Researcher: The target is an HTH iclR-type domain-containing protein from Pseudoalteromonas, possibly just one domain of it: MNSQYTSDQIQRVLRLVELMAGHEIEGIEPNQLASELQTSKADVTRLLANLSQAGWAERLPANEKRWRLHKKLVQLSNTVDHNMKTVLRNLQIERNNYSVLG

The starting design is an 89-residue minibinder: SNPYALLLANPIGQTIFKVALQDLKQGITGEEDTSELVSVFDRAVEEGDPEALAELKRMMQSLVDIAKGKSEKDAAEMQILLDAVKEAS

Computed backbone of the complex, before any changes:
């Protein structure tokens, strides 16, 4: 077992949500997200589908090629206590990540 | 301790963990459908069902074993997530 905990999958989910934050009006295309994450469009599309199933992401109604964070996520972040932000900050790569919710 | 276990303590972290677990399973198996995994995860983690928790651990252990035949990186990743579930329970 690797005693130094690193998870590329958790880091990718956090980074994806961070990159989507701020594109609530115009949305963002999967290939731009793939470029930013240095991964394939197929990987991004899969992550977006899973986020959508969880109610965190949606296609932009005016342009279905683009995706945005769902309002549900913004509302949840307003009620999340300090402990969750502290946990995210303390993850091994947290100083290279921003809060998933902000 | 495994810092990813702390994610399971609240609903935001649980969703981050679940999506990462789905992504890793899809990569290991090549299968897009994760509906059974999500159902078991939600019952184990959101509802606290001990039988679902045991099943979740068995499913994750199976994925570790499958990944060992294909990708040491994916096996190590799945083991980290499994250890987090074990620590949180």
């Amino acid at each position: 077992m690797n005693s130094q905990y690193t998870s590329d999958q958790i880091q990718r989910v956090l980074r994806l949500v961070e990159l989507m934050a701020g594109h609530e009006i115009e949305g963002i295309e999967p290939n731009q997200l793939a470029s930013e994450l240095q991964t394939s469009k197929a990987d991004v599309t899969r992550l977006l589908a899973n986020l959508s199933q969880a109610g965190w992401a949606e296609r932009l109604p005016a342009n279905e090629k683009r995706w945005r964070l769902h309002k549900k996520l913004v509302q949840l972040s307003n009620t999340v206590d300090h402990n969750m932000k502290t946990v995210l900050r303390n993850l091994q790569i947290e100083r290279n990540n921003y809060s998933v919710l902000g | 301790s495994n810092p990813y276990a702390l994610l399971l303590a609240n609903p935001i972290g649980q969703t981050i963990f679940k999506v990462a677990l789905q992504d890793l399973k899809q990569g290991i198996t090549g299968e897009e459908d994760t509906s059974e995994l999500v159902s078991v995860f939600d019952r184990a983690v959101e509802e606290g069902d001990p039988e679902a928790l045991a099943e979740l651990k068995r499913m994750m252990q199976s994925l570790v074993d499958i990944a060992k035949g294909k990708s040491e990186k994916d096996a190590a990743e799945m083991q980290i997530l499994l250890d987090a579930v074990k620590e949180a329970s």

Where do they meet?

Modeller: The binder's second helix lies along the target's hydrophobic Ile10, Val13, Leu14 and Trp56 and reaches a more polar patch around Arg46 and Asn50. Its first and fifth helices meet the target's N-terminal stretch, Tyr5 to Ile10. All structures and changes in binding here are predictions, not measurements.

Researcher: What happens when the binder's leucine 6 goes to tyrosine and leucine 81 to glutamine?

Modeller: Predicted binding is essentially unchanged, so the starting design stays. Leu6 has no steady contact, and Tyr6 only grazes the target's Asn90. Leu81 rests against the target's Ile10, while Gln81 brushes Ser7, Gln9 and Ile10. Loosening that hydrophobic contact seems tolerable in this pairing.

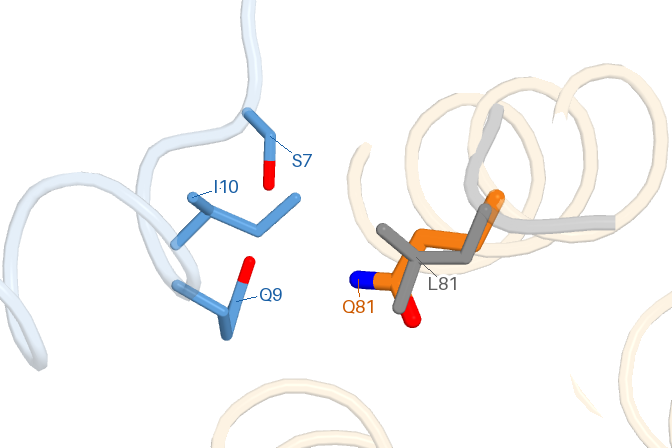
Leucine 81 to glutamine near Ser7, Gln9 and Ile10, with the old side chain gray, the new one orange and target residues blue. In every panel, a dashed line is a polar contact in that particular model; the description keeps to bonds found in a majority of the models.

Researcher: And glutamate 77 to lysine?

Modeller: Computed binding goes down. Glu77 hydrogen-bonds to the target's Ser7 and the backbone of Asp8, despite lying near Asp8's negative charge. Lysine might seem a better partner, but it cannot accept hydrogen bonds, which may matter. The mutant has no reliable pose to settle the question.

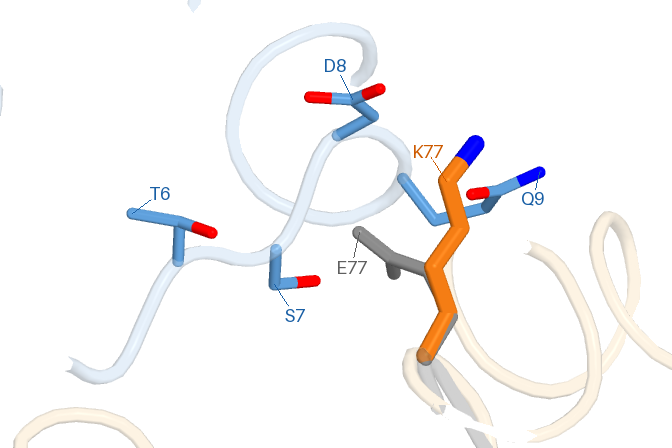
Glutamate 77 to lysine, overlaid on the earlier pose, beside the target's Ser7, Asp8 and Gln9.

Researcher: How about alanine 20 to serine with leucine 24 to isoleucine?

Modeller: That mutant comes out behind in the prediction. Ala20 sits against the target's Gln9 and Ile10, and Leu24 against Gln9. Serine adds polarity and isoleucine branches near the backbone. Either could disturb the fit, but the new placement is uncertain.

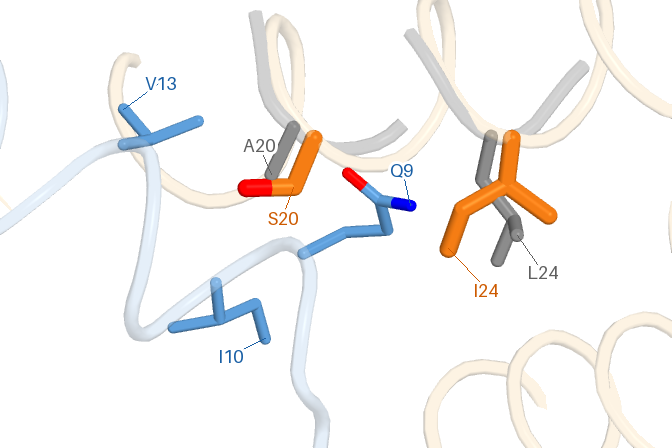
Alanine 20 to serine and leucine 24 to isoleucine, near the target's Gln9, Ile10 and Val13.

Researcher: Glutamine 26 to asparagine, together with lysine 73 to arginine?

Modeller: Predicted binding is reduced. Gln26 leans on the target's Arg46 and hydrogen-bonds to Asn50, while Lys73 forms a salt bridge with Asp8. The substitutions keep the chemistry but alter its reach and shape, which may matter here. No dependable pose emerges.

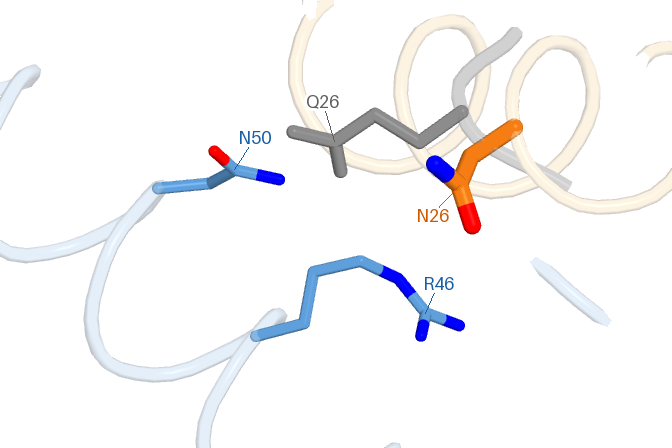
Glutamine 26 to asparagine, with the target's Arg46 and Asn50.

Researcher: What does glutamate 77 to aspartate do?

Modeller: Computed binding holds about level, and the substitution is not kept. The shorter Asp77 gives up the hydrogen bonds to the target's Ser7 and Asp8 while staying near Asp8's like charge. The binder's Tyr4 gains a hydrogen bond to the target's Tyr5 backbone, perhaps compensating. Glu77's bonds therefore look dispensable, and losing them would not alone explain the lysine result.

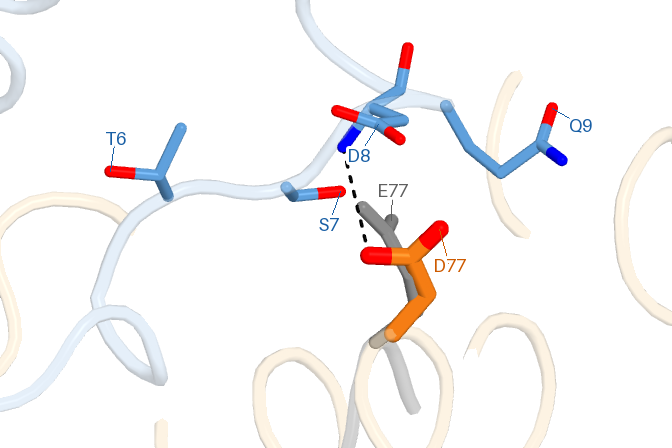
Glutamate 77 to aspartate, beside the target's Ser7, Asp8 and Gln9.

Researcher: And aspartate 23 to serine?

Modeller: Predicted binding is greatly improved, making this the best design so far. Asp23 forms salt bridges with the target's Arg12 and Arg46 and touches Leu47. Ser23 gives up the bridges, keeps Leu47 and hydrogen-bonds to Asn50. Stripping water from a charged group is costly, so a small neutral hydroxyl may suit this spot better, even with arginines nearby.

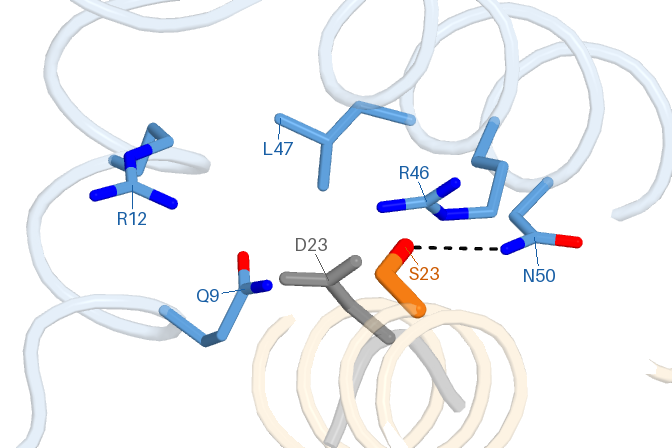
Aspartate 23 to serine, among the target's Arg12, Arg46, Leu47 and Asn50.

Researcher: With Ser23 in place, what about glutamate 77 to aspartate plus isoleucine 80 to glutamine?

Modeller: The pair comes out ahead in the prediction and is carried forward. Glu77's hydrogen bonds to the target's Ser7 through Gln9 give way to simple contact between Asp77 and Asp8. Ile80 lies against the target's Tyr5 and Thr6, whereas Gln80 meets Asp8. The binder also loses Gln22's hydrogen bond to Asn50 and Lys73's salt bridge to Asp8, so the contacts do not readily explain the gain. Asp77 alone made little difference earlier, which hints at Gln80 or the combination, but that was without Ser23.

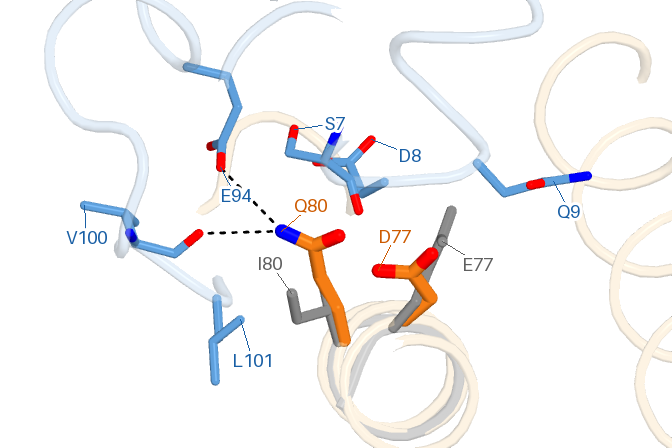
Glutamate 77 to aspartate and isoleucine 80 to glutamine, with the old binder overlaid on the new pose, near the target's Ser7, Asp8 and Gln9.

Researcher: Isoleucine 12 to leucine, with serine 23 to glycine?

Modeller: Computed binding goes down sharply. Ile12 nestles against the target's Trp56, Val80 and Met84, and Leu12 loses Val80. Gly23 lacks serine's contact with Leu47 and its hydrogen bond to Asn50, and glycine tends to weaken helices. Either substitution could be responsible. The binder's Lys73 and Asp77 regain polar contacts with Asp8 and Ser7, apparently without making up the loss.

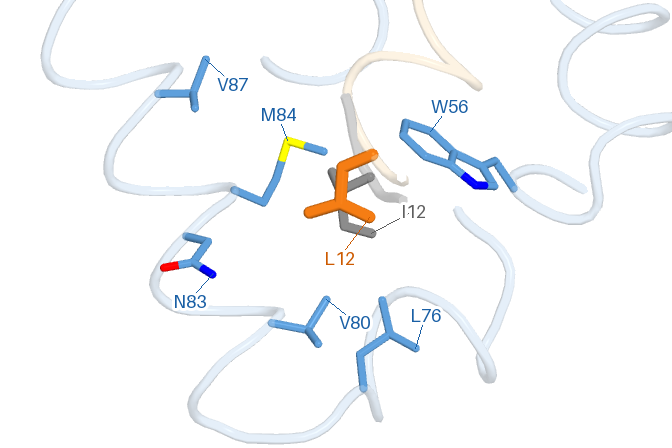
Isoleucine 12 to leucine, beside the target's Trp56, Val80 and Met84.

Researcher: How does phenylalanine 17 to methionine fare with leucine 24 to glycine?

Modeller: It falls far behind in the prediction, with no trustworthy pose. Phe17 presses on the target's Ile10, and Leu24 on Gln9. Trading a rigid ring for a flexible chain could loosen the interface, as could putting glycine in the helix.

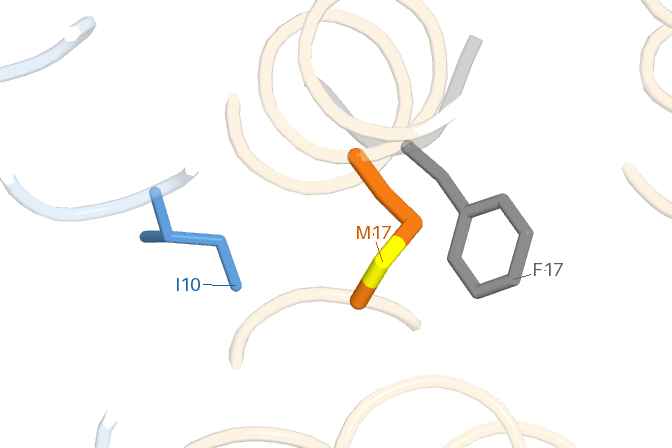
Phenylalanine 17 to methionine, next to the target's Ile10.

Researcher: Take asparagine 2 to isoleucine, tyrosine 4 to arginine and alanine 20 to valine.

Modeller: Predicted binding is reduced. Position 2 makes no steady contact either way. Tyr4 hydrogen-bonds to the target's Asp8 and lies against Ile10, whereas Arg4 finds no lasting partner. Val20 keeps Gln9 and Ile10 and adds Val13, but the binder's Val19 loses Val13 and its Ile12 loses Val80. The missing ring or crowding by valine could outweigh a new hydrogen bond from the binder's Asp77 to Gln9.

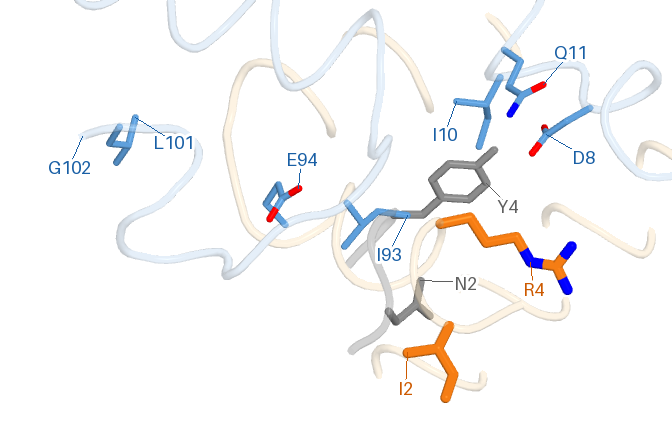
Tyrosine 4 to arginine and asparagine 2 to isoleucine, with target residues including Asp8, Ile10 and Gln11.

Researcher: What about isoleucine 16 to tyrosine?

Modeller: Computed binding goes down. Ile16 sits among the target's Ile10, Val13, Leu14 and Trp56. Tyr16 reaches farther, to Val17 and Met84, but loses Ile10. This hollow probably prefers a compact, nonpolar side chain to a long ring tipped with a hydroxyl.

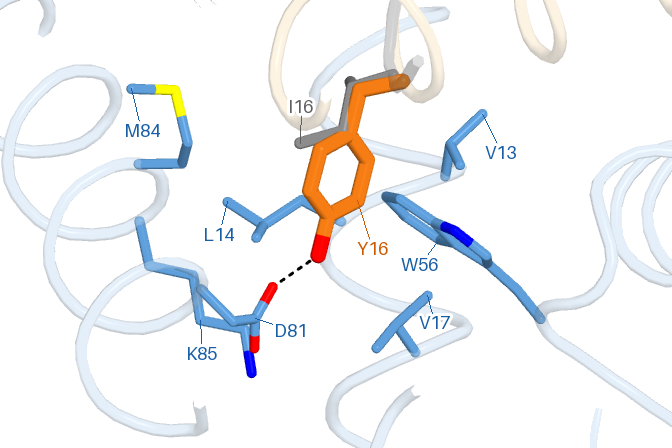
Isoleucine 16 to tyrosine, among the target's Val13, Leu14, Val17, Trp56 and Met84.

Researcher: Asparagine 2 to histidine with leucine 81 to tryptophan?

Modeller: Predicted binding is much reduced, and the pose is uncertain. Asn2 has no steady partner, while Leu81 touches the target's Ile10. Tryptophan's bulk is the likelier cause, though this mutant cannot separate the two.

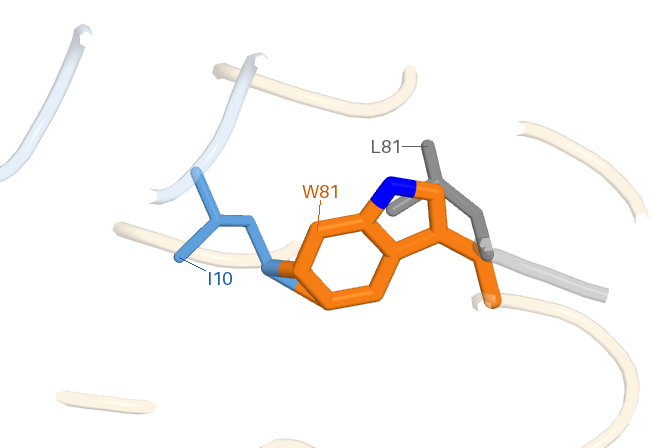
Leucine 81 to tryptophan, next to the target's Ile10.

Researcher: And alanine 20 to isoleucine with threonine 34 to isoleucine?

Modeller: This one comes out well behind in the prediction. Ala20 fits against the target's Gln9 and Ile10, while Thr34, in a loop, only skims Gln53. Isoleucine may be too large for position 20, though there is no reliable pose to confirm it. Serine and valine there also accompany predicted losses, always alongside other substitutions.

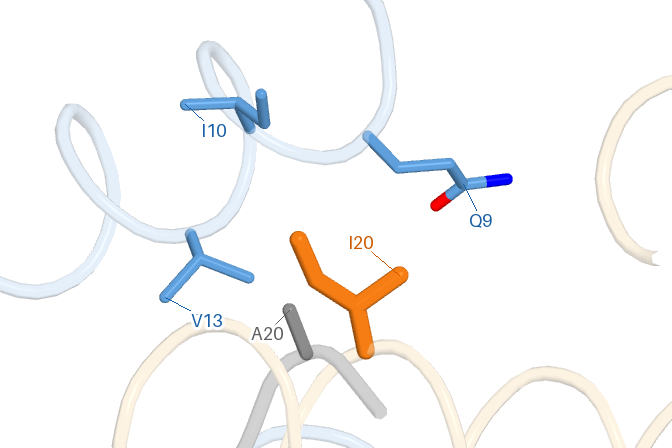
Alanine 20 to isoleucine, near the target's Gln9, Ile10 and Val13.

Researcher: What happens with asparagine 2 to serine, isoleucine 16 to glutamate and lysine 73 to alanine?

Modeller: Computed binding goes down steeply, and the binder has no convincing placement. Asn2 lacks a steady contact, and Lys73 now lies near the target's like-charged Arg12, so neither looks costly to replace. Glu16 would put a charge in isoleucine's hydrophobic hollow. That is the probable cause, though it is not isolated.

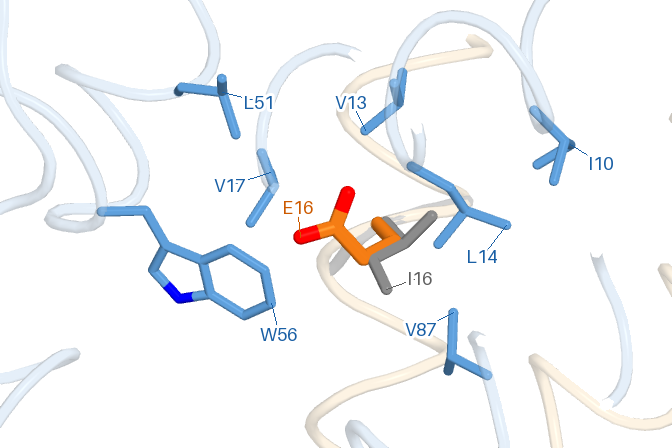
Isoleucine 16 to glutamate, overlaid on the earlier pose, among the target's Ile10, Val13, Leu14 and Trp56.

Researcher: How about tyrosine 4 to phenylalanine, leucine 24 to serine and glutamate 87 to aspartate?

Modeller: Predicted binding is improved, and this becomes the best design so far. Phe4 gives up tyrosine's hydrogen bond to the target's Asp8, but keeps Ile10 and settles against Tyr5 and Thr6. Ser24 hydrogen-bonds to Gln9, which leucine merely touches. Glu87 has no steady contact, and Asp87 just grazes Tyr5. Elsewhere, the binder's Asp77 meets Gln9 and its Leu7 leaves Ile10. The ring's new seat and serine's bond are both plausible contributors, but neither is tested alone.

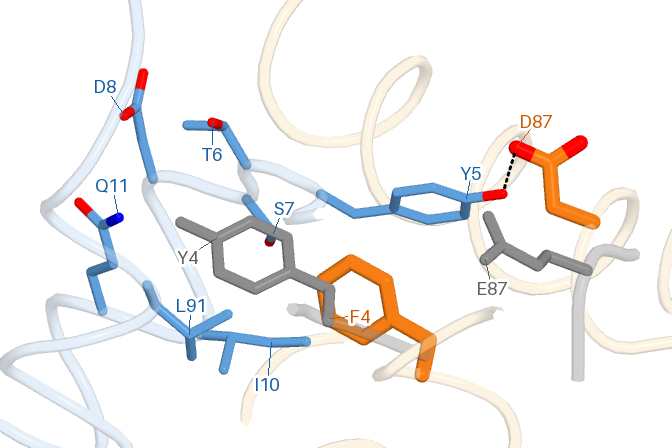
Tyrosine 4 to phenylalanine and glutamate 87 to aspartate, near the target's Tyr5, Thr6, Asp8 and Ile10.

Researcher: On that design, what does leucine 81 to tryptophan do by itself?

Modeller: Predicted binding is greatly reduced. Trp81 keeps leucine's contact with the target's Ile10 and adds Gln9, but the pose shifts. The binder's Leu7 regains Ile10, while its Ser23 leaves Leu47 and its Ser24 loses the bond to Gln9. The large ring seems to lever the second helix out of place, which fits the earlier tolerance of the slimmer glutamine.

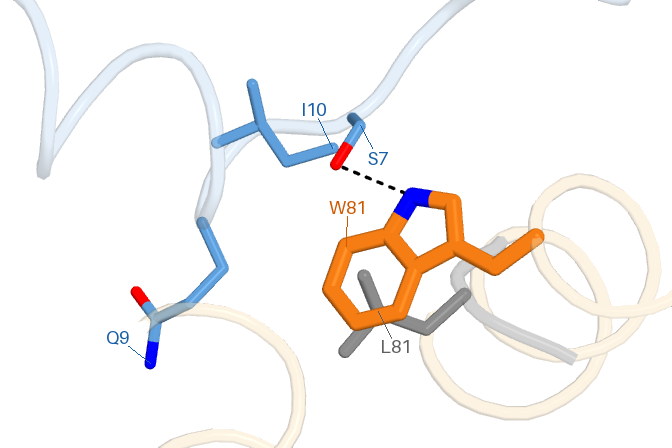
Leucine 81 to tryptophan, beside the target's Ser7, Gln9 and Ile10.

Researcher: And serine 23 to glutamine, glycine 27 to aspartate and alanine 84 to valine?

Modeller: The mutant comes out far behind in the prediction. Gln23 keeps serine's partners on the target, Arg46, Leu47 and Asn50, and adds Gln9 and backbone hydrogen bonds to Asp43 and Leu47. Gly27 only brushes Arg46, whereas Asp27 forms a salt bridge with it and bonds to Gln9, but lies near the like-charged Asp43. Val84 loses alanine's faint touch on Tyr5, and the binder's Asp77 loses Gln9 and a salt bridge with Arg12. Crowding and repulsion may outweigh the added bonds.

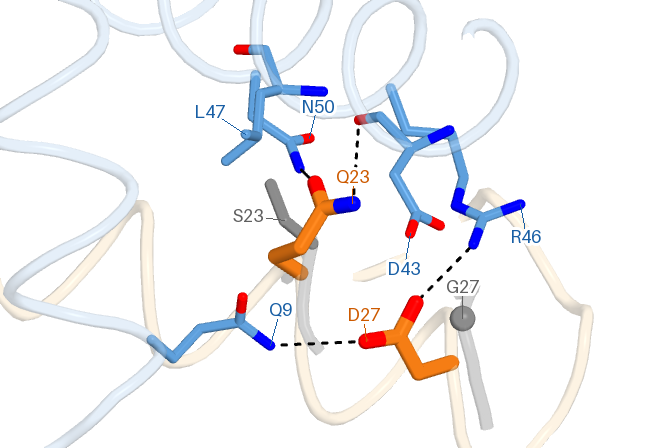
Serine 23 to glutamine and glycine 27 to aspartate, among the target's Gln9, Asp43, Arg46, Leu47 and Asn50.

Researcher: Which design is best overall?

Modeller: The one carrying Phe4, Ser23, Ser24, Asp77, Gln80 and Asp87, with a confidently modelled interface and predicted binding far above the start: SNPFALLLANPIGQTIFKVALQSSKQGITGEEDTSELVSVFDRAVEEGDPEALAELKRMMQSLVDIAKGKSEKDAADMQQLLDAVKDAS

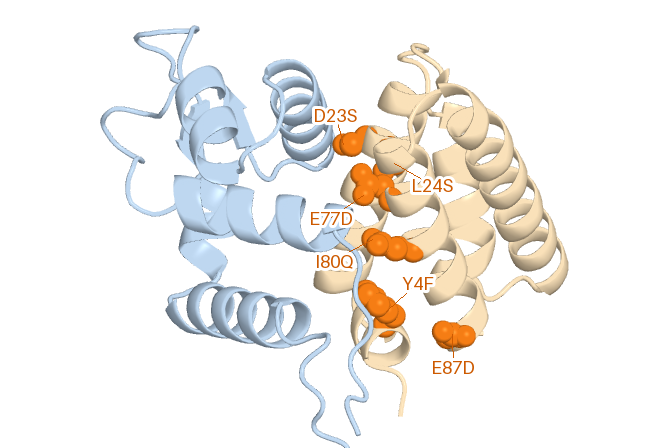
The final complex, with the target pale blue, the binder pale orange and side chains that differ from the start as orange spheres.

Researcher: So what does this target want from a binder?

Modeller: The predictions favor a snug hydrophobic core. The binder's Ile12, Ile16 and Val19 cover the target's Val13, Leu14, Leu51 and Trp56, while its Phe4, Phe17, Ala20 and Leu81 surround Ile10. Position 16 seems to need a compact nonpolar side chain, position 20 a very small one, and position 4 a ring.

Around that core, they favor neutral polar groups. The clearest case is the binder's Ser23 bonding to Asn50, joined by Ser24 to Gln9, Gln22 to Gln53, Gln26 to Asn50 and Gln80 to the Asp8 backbone. Position 77 accepts either acidic residue.

They argue against tyrosine at 16, aspartate at 23, lysine at 77 and tryptophan at 81. Less directly, they also disfavor charge at 16, glycine at 23 or 24, and added bulk at 20, 23 or 27. Extra contacts and salt bridges do not by themselves improve predicted binding here.